Side-chain swaps in an antibody Fv against 4-oxalocrotonate tautomerase

The target was 4-oxalocrotonate tautomerase from Orbaceae, possibly a single domain of it: MPILTLTTSIAITESKQEKIAKSLTTLTSQCLHKNKDVTMVNIVPDHGLWFGANGLVTDAVYQLSIFITAGTNTEKDIVSWLDETWQYLRKELDIADDSVCYTSVLNNDGTNWGFNGINQSTRNKT

The starting Fv, numbered sequentially along its heavy chain (HC) and light chain (LC), was: VH: QVQLVQSGPEVKKPGTSMKISCKASGFDISFSYMQWVRQARGQRLEWIGWISAFSGNTNYAQKFQERVTITRDMSTSTAYMELSSLRSEDTAVYYCAAELLGDEYSDYWGQGTLVTVSS VL: DIQMTQSPSSLSASVGDRVTITCRASQSVYSDLNWYQQKPGRAPKLLIYAASSLQSGVPSRFSGSGSGTDFTLTISSLQPEDFATYYCQQDYGRPYTFGQGTKLEIK

A model of the two together, with the target as the first chain:
């Protein structure tokens, strides 16, 4: 039941946002073995991003994060997901090779998060 | 018109290798997983593995891990599958299939390649 | 590996019949279950994806149901062109595995 957030400096059309959301859902299933039916993707396009001391980034960049339940993925899974999402997004968003795009995996204890009022630890028992 | 065209049938001796090509036309494989599946006569379909065309990363079924290599050539939109140390049990029709990102339920299959392994 | 078991292995039915084929996974695959049709000498054709979603261009007489471990493919009114072997396949966990197939013969 992962939650992804993609924040990018690029303005993206609605149809391209849908393509990216579906693509990230597929990559998360392939690499992290997450159920596509309950994967949420939040896209924040055309957003100001600052890097270093010198201010607003004018080139195409992004930040990507994912919430997952701790202990549900190996380091090998996570390394694969980091690489696959980078390779996909840099092509899709035309990111220069020398750009810095941060990606984070937020391993959260299954008692501390969930959806519709039920934590992930309770859902995993069924 | 989207299609995947595979190389022709092969007859091989045990202990040798085979390599099948799968060329895409009518679409760009850059945002796809290219998969390989085989079927021996009268048997179920068996997944071999895939390659992420955009990253070059591969994943193989454990049964084939020691003998299979899946590659791609982006400039020709072609995927390849090589199986080494062939045995008679490897006699099958080999299929490639494409899953396009953003259209994750696309249904593009090659025509199949018969590989016969006999001495 | 996630094992997929289909039932029946074969069946005969008449044009116009309602046919059901079942598939059981050895562990939950949620809704990551596909149904394929394969005719002799042809590549498999996707009928149903995500357990219940009808693929574009597939006739509405085909439907899928189920989740978790138990799945059903239904043909509501059998047609002569439906003579084929049907496979379920899970795409939840690698290696992706197929059922043994159900051969449908039209009488």
């Amino acid at each position: 039941m992962p939650i992804l957030t993609l924040t990018t400096s690029i303005a993206i059309t609605e149809s391209k946002q849908e393509k990216i959301a579906k693509s990230l859902t597929t990559l998360t299933s392939q690499c992290l073995h997450k159920n596509k039916d309950v994967t949420m993707v939040n896209i924040v396009p055309d957003h100001g991003l600052w890097f270093g001391a010198n201010g607003l980034v004018t080139d195409a960049v992004y930040q990507l994060s994912i919430f997952i339940t701790a202990g549900t993925n190996t380091e090998k899974d996570i390394v694969s997901w980091l690489d696959e999402t980078w390779q996909y997004l840099r092509k899709e968003l035309d990111i220069a090779d020398d750009s810095v795009c941060y990606t984070s995996v937020l391993n959260n204890d299954g008692t501390n998060w969930g959806f519709n009022g039920i934590n992930q630890s309770t859902r995993n028992k069924t | 018109q989207v299609q995947l065209v595979q190389s022709g049938p092969e007859v091989k001796k045990p202990g040798t290798s085979m390599k099948i090509s799968c060329k895409a036309s009518g679409f760009d494989i850059s945002f796809s997983y290219m998969q390989w599946v085989r079927q021996a006569r009268g048997q179920r379909l068996e997944w071999i593995g895939w390659i992420s065309a955009f990253s070059g990363n591969t994943n193989y079924a454990q049964k084939f891990q020691e003998r299979v290599t899946i590659t791609r050539d982006m400039s020709t939109s072609t995927a390849y599958m090589e199986l080494s140390s062939l045995r008679s049990e490897d006699t099958a029709v080999y299929y490639c299939a494409a899953e396009l990102l953003g259209d994750e339920y696309s249904d593009y299959w090659g025509q199949g390649t018969l590989v016969t392994v006999s001495s | 590996d996630i094992q997929m078991t289909q039932s029946p292995s074969s069946l005969s039915a008449s044009v116009g019949d309602r046919v059901t084929i079942t598939c059981r996974a050895s562990q939950s695959v949620y809704s990551d279950l596909n149904w394929y049709q394969q005719k002799p000498g042809r590549a498999p054709k996707l009928l149903i994806y995500a357990a219940s979603s009808l693929q574009s261009g597939v006739p509405s007489r085909f439907s899928g149901s189920g989740s978790g471990t138990d799945f059903t493919l239904t043909i509501s009114s059998l047609q002569p062109e439906d003579f084929a072997t049907y496979y379920c396949q899970q795409d939840y966990g690698r290696p992706y595995t197929f059922g043994q197939g159900t051969k449908l013969e039209i009488k």

Every structure was computed, and every verdict on binding was a prediction from a modelled interface, not a measurement.

The first mutant changed HC phenylalanine 31 to tryptophan, HC tyrosine 33 to aspartate and HC leucine 101 to isoleucine. Phe31 had rested on the target's Tyr88 and Lys91, Tyr33 on its Thr26, Leu27, Gln30 and Glu84, and Leu101 on its Ser23, Thr26, Leu27 and Tyr88. This variant was predicted to bind worse than the starting design, which remained the reference. HC Trp31 also reached target Lys19 and Glu92, but HC Asp33 touched only Gln30 and HC Ile101 only Ser23. Uncovering the target's nonpolar Leu27 probably outweighed the gain.

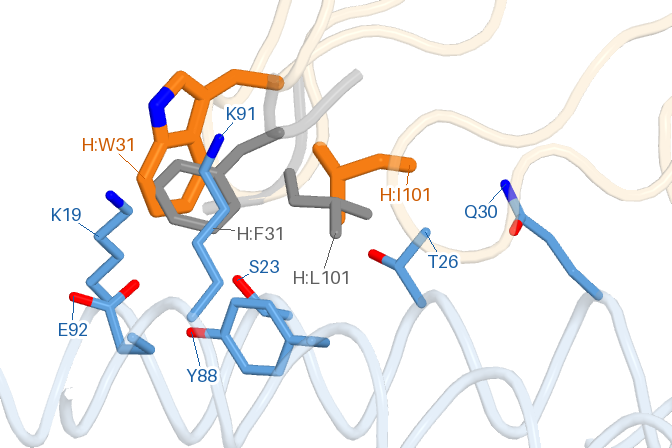
HC phenylalanine 31 to tryptophan and leucine 101 to isoleucine near target Lys19, Ser23, Tyr88 and Lys91, with old side chains gray, new ones orange and the target blue. Each close-up shows one of several predicted models, with close polar atoms joined by dashes; the discussion ignores those that don't recur across predictions.

Next came HC glycine 102 to glutamate and LC tyrosine 92 to phenylalanine. The glycine's backbone had hydrogen-bonded to target Ser23, while the tyrosine grazed target His33. With both installed, the Fv was modelled as a superior binder and became the reference. HC Glu102 lay against target Lys19, and LC Phe92 against His33. An acid beside a lysine and closer ring packing could each have helped.

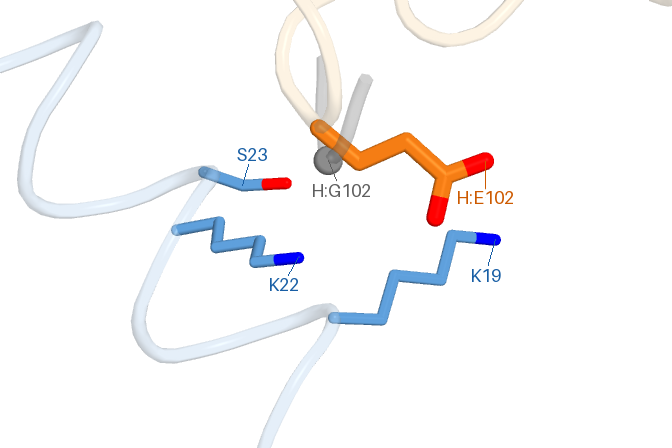
HC glycine 102 to glutamate, with target Lys19, Lys22 and Ser23.

HC phenylalanine 54 to tyrosine was paired with LC aspartate 91 to glutamate. The ring had nestled among target Leu27, Glu84, Gln87, Tyr88 and Lys91, whereas the aspartate only brushed target Lys36. The prediction classed this mutant as strongly affinity-reducing, and no reliable pose emerged. The enclosed site may have lacked room for a hydroxyl, though the LC swap could also have been responsible.

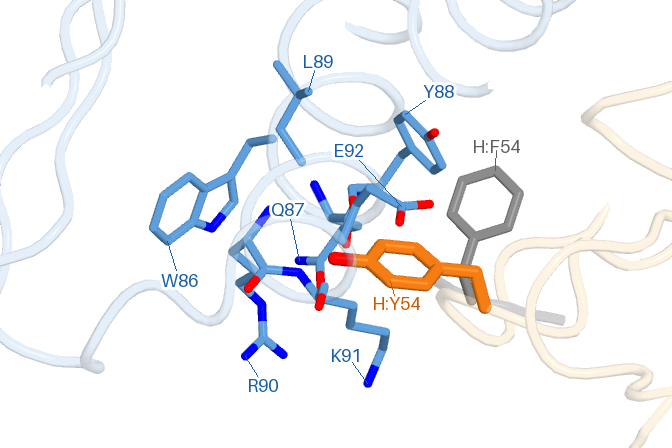
HC phenylalanine 54 to tyrosine, overlaid on the earlier pose near target Gln87, Tyr88 and Lys91.

Another mutant combined HC phenylalanine 31 to aspartate, HC glutamate 104 to glycine and LC tyrosine 96 to phenylalanine. On the target, Phe31 had contacted Lys19, Tyr88, Lys91 and Glu92, Glu104 had touched Thr26 and formed a salt bridge with Lys36, and Tyr96 had hydrogen-bonded to Gln30. By the model's reckoning, this was a far stronger binder, and it replaced the reference. HC Asp31 bridged Lys19 and Lys91 despite the nearby Glu92, HC Gly104 bonded to Lys36 through its backbone, and LC Phe96 leaned on Gln30. Pairing one carboxylate with two lysines was a plausible source of the gain, although no swap was tested alone.

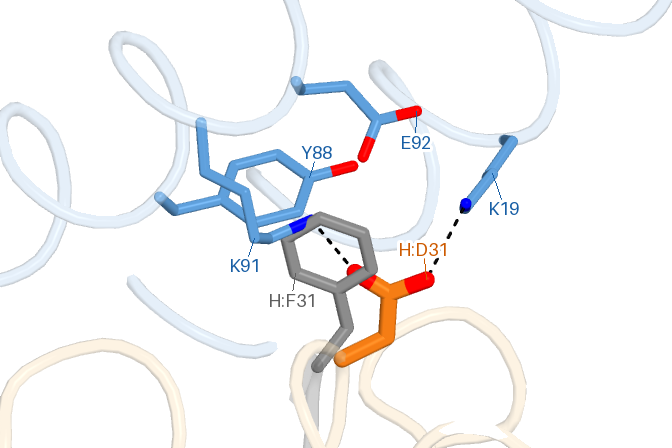
HC phenylalanine 31 to aspartate, with target Lys19, Tyr88, Lys91 and Glu92.

LC arginine 94 to asparagine came with LC proline 95 to threonine. The arginine had hydrogen-bonded to the backbone of target Gln30, and the proline had no lasting contact. With these present, the binder's hold was expected to loosen sharply. The complex could not be modelled with confidence. Asparagine was perhaps too short, or the loop needed proline's stiffness.

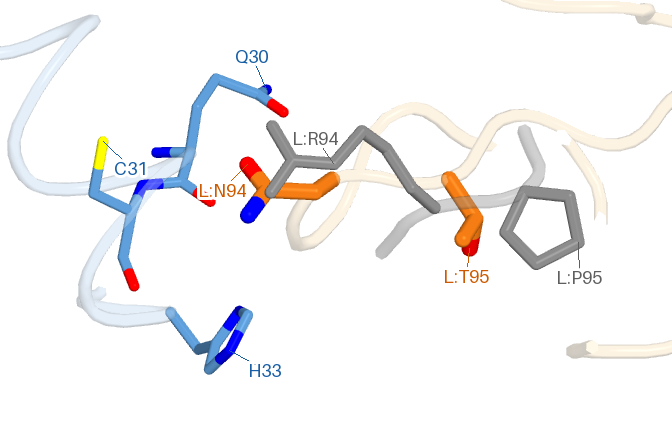
LC arginine 94 to asparagine and proline 95 to threonine, overlaid on the earlier pose near target Gln30, Cys31 and His33.

HC aspartate 31 to glycine and LC aspartate 91 to isoleucine replaced, respectively, the partner of target Lys19 and Lys91 and a residue whose backbone bonded to target Gln30. The variant was predicted to bind much worse. The pose shifted, with LC Ile91 meeting target His33 and HC Gly31 making no stable contact. Losing both salt bridges probably removed an anchor.

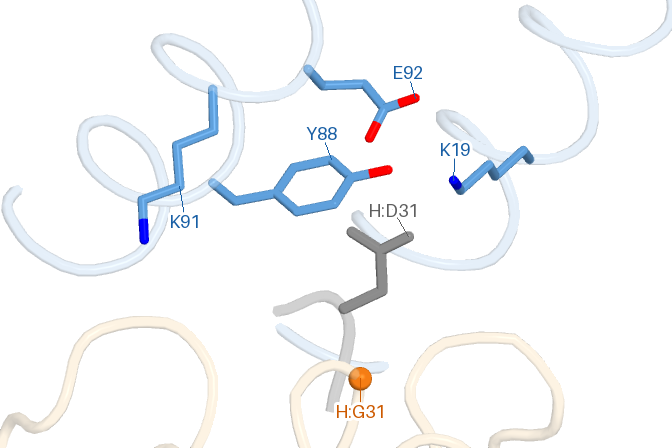
HC aspartate 31 to glycine, with target Lys19, Tyr88, Lys91 and Glu92.

HC alanine 53 to leucine, LC aspartate 32 to glutamate and LC arginine 94 to asparagine were then combined. The alanine had no regular partner, the aspartate formed a salt bridge with target Lys36, and the arginine held the backbone of target Gln30. So altered, the Fv was modelled as a greatly inferior binder, with no trustworthy pose. Both mutants carrying LC Asn94 had now fared this way, casting suspicion on that swap.

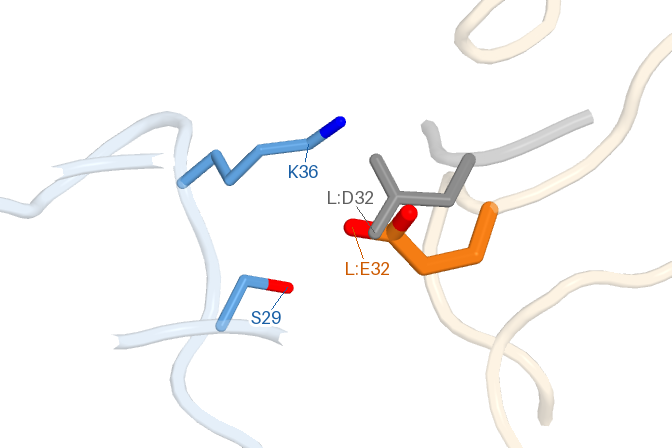
LC aspartate 32 to glutamate, overlaid on the earlier pose with target Ser29 and Lys36.

HC aspartate 31 to serine accompanied HC leucine 101 to glutamine. The aspartate had bridged target Lys19 and Lys91, and the leucine had covered target Ser23, Leu27 and Tyr88, its backbone bonded to Thr26. The computed classification was strongly affinity-reducing, and the pose was uncertain. Removing a charge and putting a polar amide on a nonpolar patch could both have been costly.

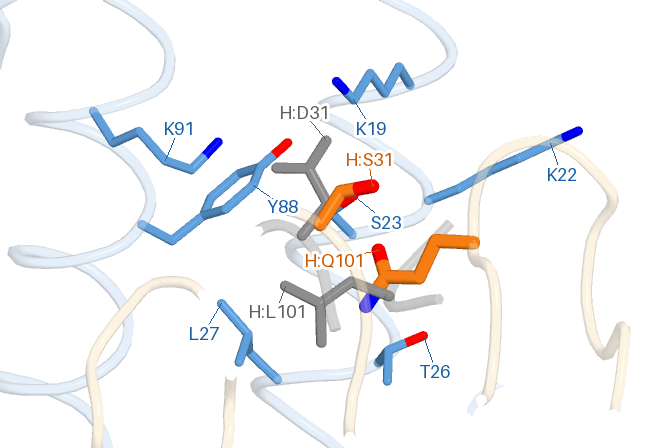
HC aspartate 31 to serine and leucine 101 to glutamine, overlaid on the earlier pose near target Lys19, Leu27, Tyr88 and Lys91.

The next swaps were HC asparagine 57 to arginine and LC arginine 94 to glutamine. The asparagine had hydrogen-bonded to target Asp83 and Glu84, and the arginine to the backbone of target Gln30. The model judged this a far weaker binder than the reference. HC Arg57 gained a salt bridge with Asp83, but LC Gln94 lost touch with the target. The new ion pair apparently could not repay the lost hydrogen bonds.

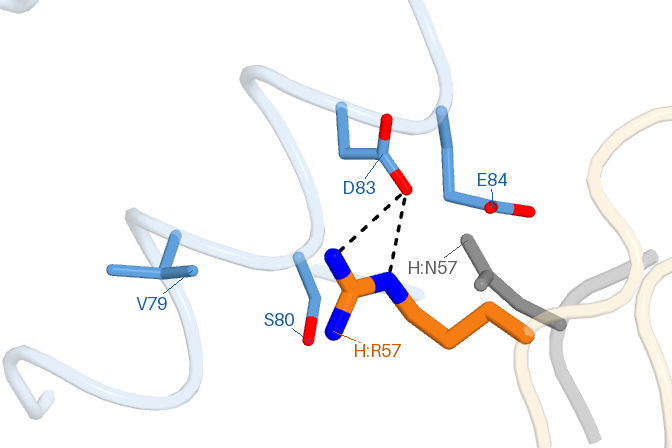
HC asparagine 57 to arginine, with target Val79, Ser80, Asp83 and Glu84.

HC glutamate 99 to methionine was joined with LC aspartate 32 to glutamate. The former residue had skimmed target Thr26, and the latter had formed a salt bridge with target Lys36. Given these swaps, the hold was expected to tighten, and the mutant became the reference. LC Glu32 kept the bridge and added packing against Lys36, while HC Glu102 gained contact with target Lys22. The longer acid may have fitted better. HC Met99 still scarcely reached Thr26, so contacts did not explain any contribution from it.

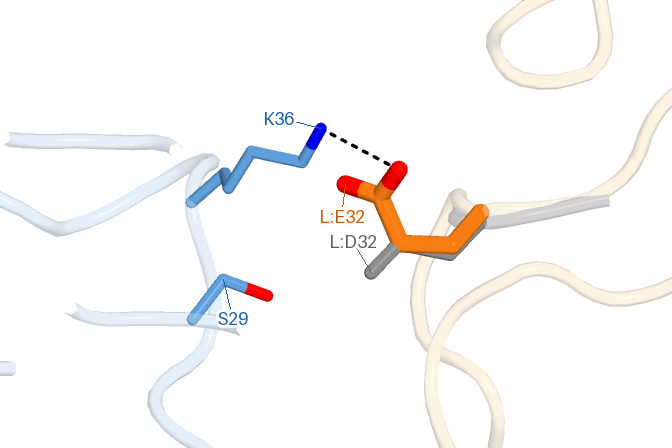
LC aspartate 32 to glutamate, with target Ser29 and Lys36.

HC serine 30 to lysine and LC glutamate 32 to arginine altered residues touching target Lys91 and Lys36, respectively. This variant was predicted to bind far worse. HC Lys30 hardly met Lys91, and LC Arg32 bonded to target Ser29 but sat close to Lys36. Both swaps brought positive charge toward a lysine, making repulsion the likely cause.

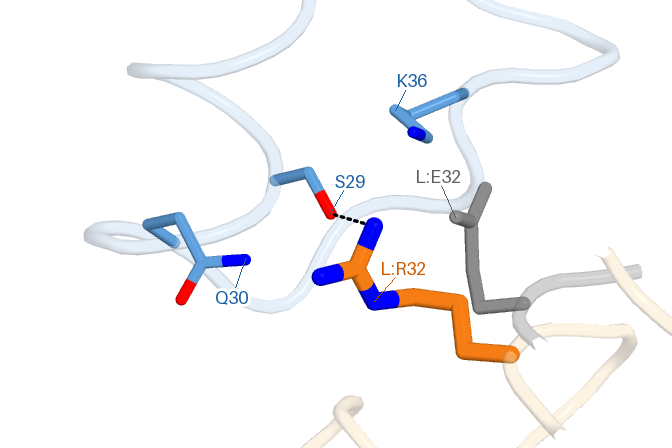
LC glutamate 32 to arginine, with target Ser29, Gln30 and Lys36.

HC aspartate 31 to methionine came with LC phenylalanine 92 to tyrosine and LC phenylalanine 96 to tyrosine. The aspartate had paired with target Lys19 and Lys91, and the rings had rested on target His33 and Gln30. With all three installed, the Fv was modelled as an inferior binder. The tyrosines hydrogen-bonded to those same partners, and HC Met31 lay against target Tyr88, Lys91 and Glu92. Packing seemed only a partial substitute for the salt bridges.

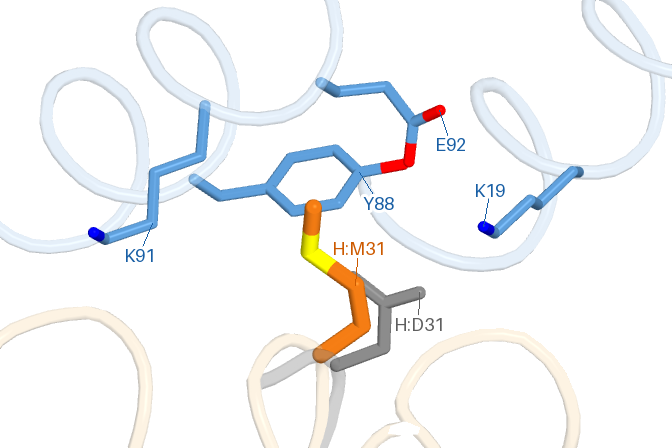
HC aspartate 31 to methionine, with target Lys19, Tyr88, Lys91 and Glu92.

HC aspartate 31 to lysine and HC asparagine 57 to serine changed the partners of target Lys19 and Lys91 and of target Asp83 and Glu84. The predicted effect was strongly affinity-reducing. The binder moved, leaving HC Lys31 without a consistent contact and HC Ser57 just grazing Asp83. Charge reversal and a shortened hydrogen-bond donor probably both hurt.

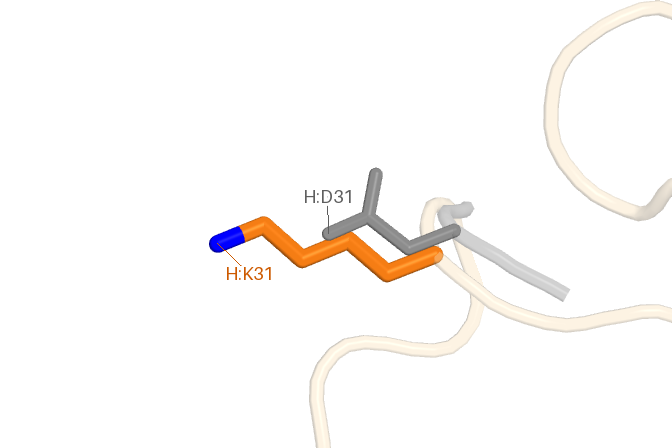
HC aspartate 31 to lysine, with the old binder overlaid on the new pose and no target residue close enough to draw.

HC glutamate 102 to glycine was tried with LC arginine 94 to tyrosine. The glutamate had touched target Lys19, Lys22 and Ser23, and the arginine had bonded to target Gln30, including its backbone. By the model's estimate, this binder was much weaker than the reference. HC Gly102 made only glancing contact. LC Tyr94 bonded to Gln30 and reached target His33 but missed the backbone bond, so either swap might have been to blame.

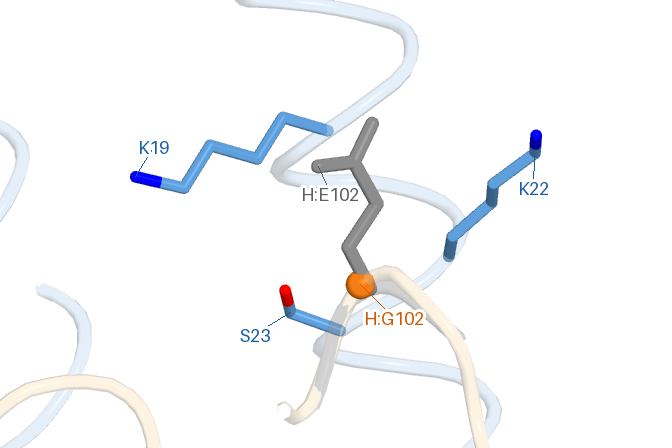
HC glutamate 102 to glycine, with target Lys19, Lys22 and Ser23.

HC serine 55 to asparagine was combined with LC tyrosine 30 to phenylalanine. The serine had bonded to target Glu84 and touched Gln87, and the tyrosine had lain on target Asn35. With this pair present, the hold was expected to loosen greatly. Both replacements kept those contacts, although HC Phe54 lost target Leu27 and LC Asp91 lost target Gln30. The contacts did not readily explain so large a drop.

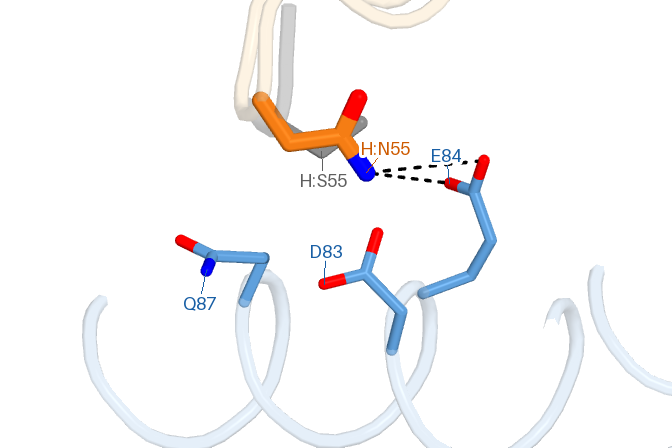
HC serine 55 to asparagine, with target Asp83, Glu84 and Gln87.

HC glutamate 102 to asparagine and LC tyrosine 30 to arginine replaced residues contacting target Lys19, Lys22 and Ser23, and target Asn35, respectively. The variant was predicted to bind worse. HC Asn102 retained only Lys19, while LC Arg30 bonded to the backbone of target His33. Making the binder more positive near lysine-rich surfaces was probably unfavorable.

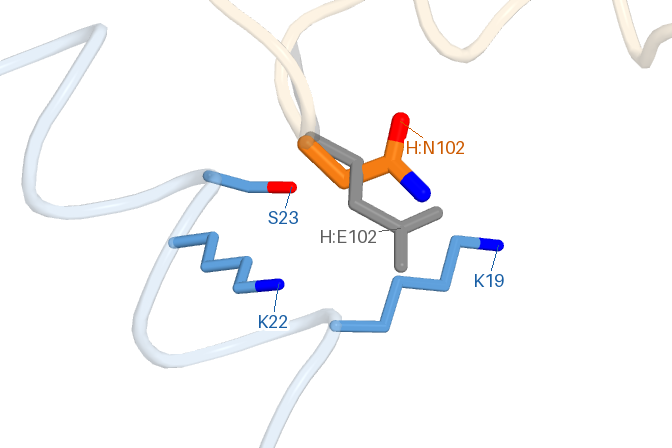
HC glutamate 102 to asparagine, with target Lys19, Lys22 and Ser23.

The best design was therefore the reference carrying HC Asp31, Met99, Glu102 and Gly104 with LC Glu32, Phe92 and Phe96. It had a confidently modelled interface and was predicted to bind far better than the start.

Its sequence was: VH: QVQLVQSGPEVKKPGTSMKISCKASGFDISDSYMQWVRQARGQRLEWIGWISAFSGNTNYAQKFQERVTITRDMSTSTAYMELSSLRSEDTAVYYCAAMLLEDGYSDYWGQGTLVTVSS VL: DIQMTQSPSSLSASVGDRVTITCRASQSVYSELNWYQQKPGRAPKLLIYAASSLQSGVPSRFSGSGSGTDFTLTISSLQPEDFATYYCQQDFGRPFTFGQGTKLEIK

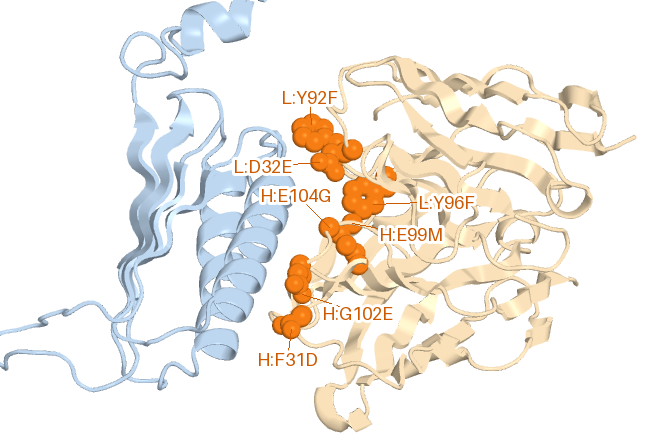
The final complex, with the target pale blue, the binder pale orange and side chains differing from the start as orange spheres.

Although the swaps always came in groups, the predictions favored a consistent pattern. Acids suited the target's lysines: HC Asp31 at Lys19 and Lys91, HC Glu102 at Lys19 and Lys22, and LC Glu32 at Lys36. Nonpolar HC Phe54 and Leu101 covered Leu27 and Tyr88 on the target's helices, while small polar HC Ser52, Ser55 and Asn57 bonded to Glu84, the last also to Asp83. LC Arg94 held the backbone of target Gln30, and LC Tyr30, Phe92 and Phe96 rested on Asn35, His33 and Gln30. The predictions argued against positive charge near the lysines, polar replacements over Leu27 and Tyr88, and giving up either HC Asp31 or LC Arg94.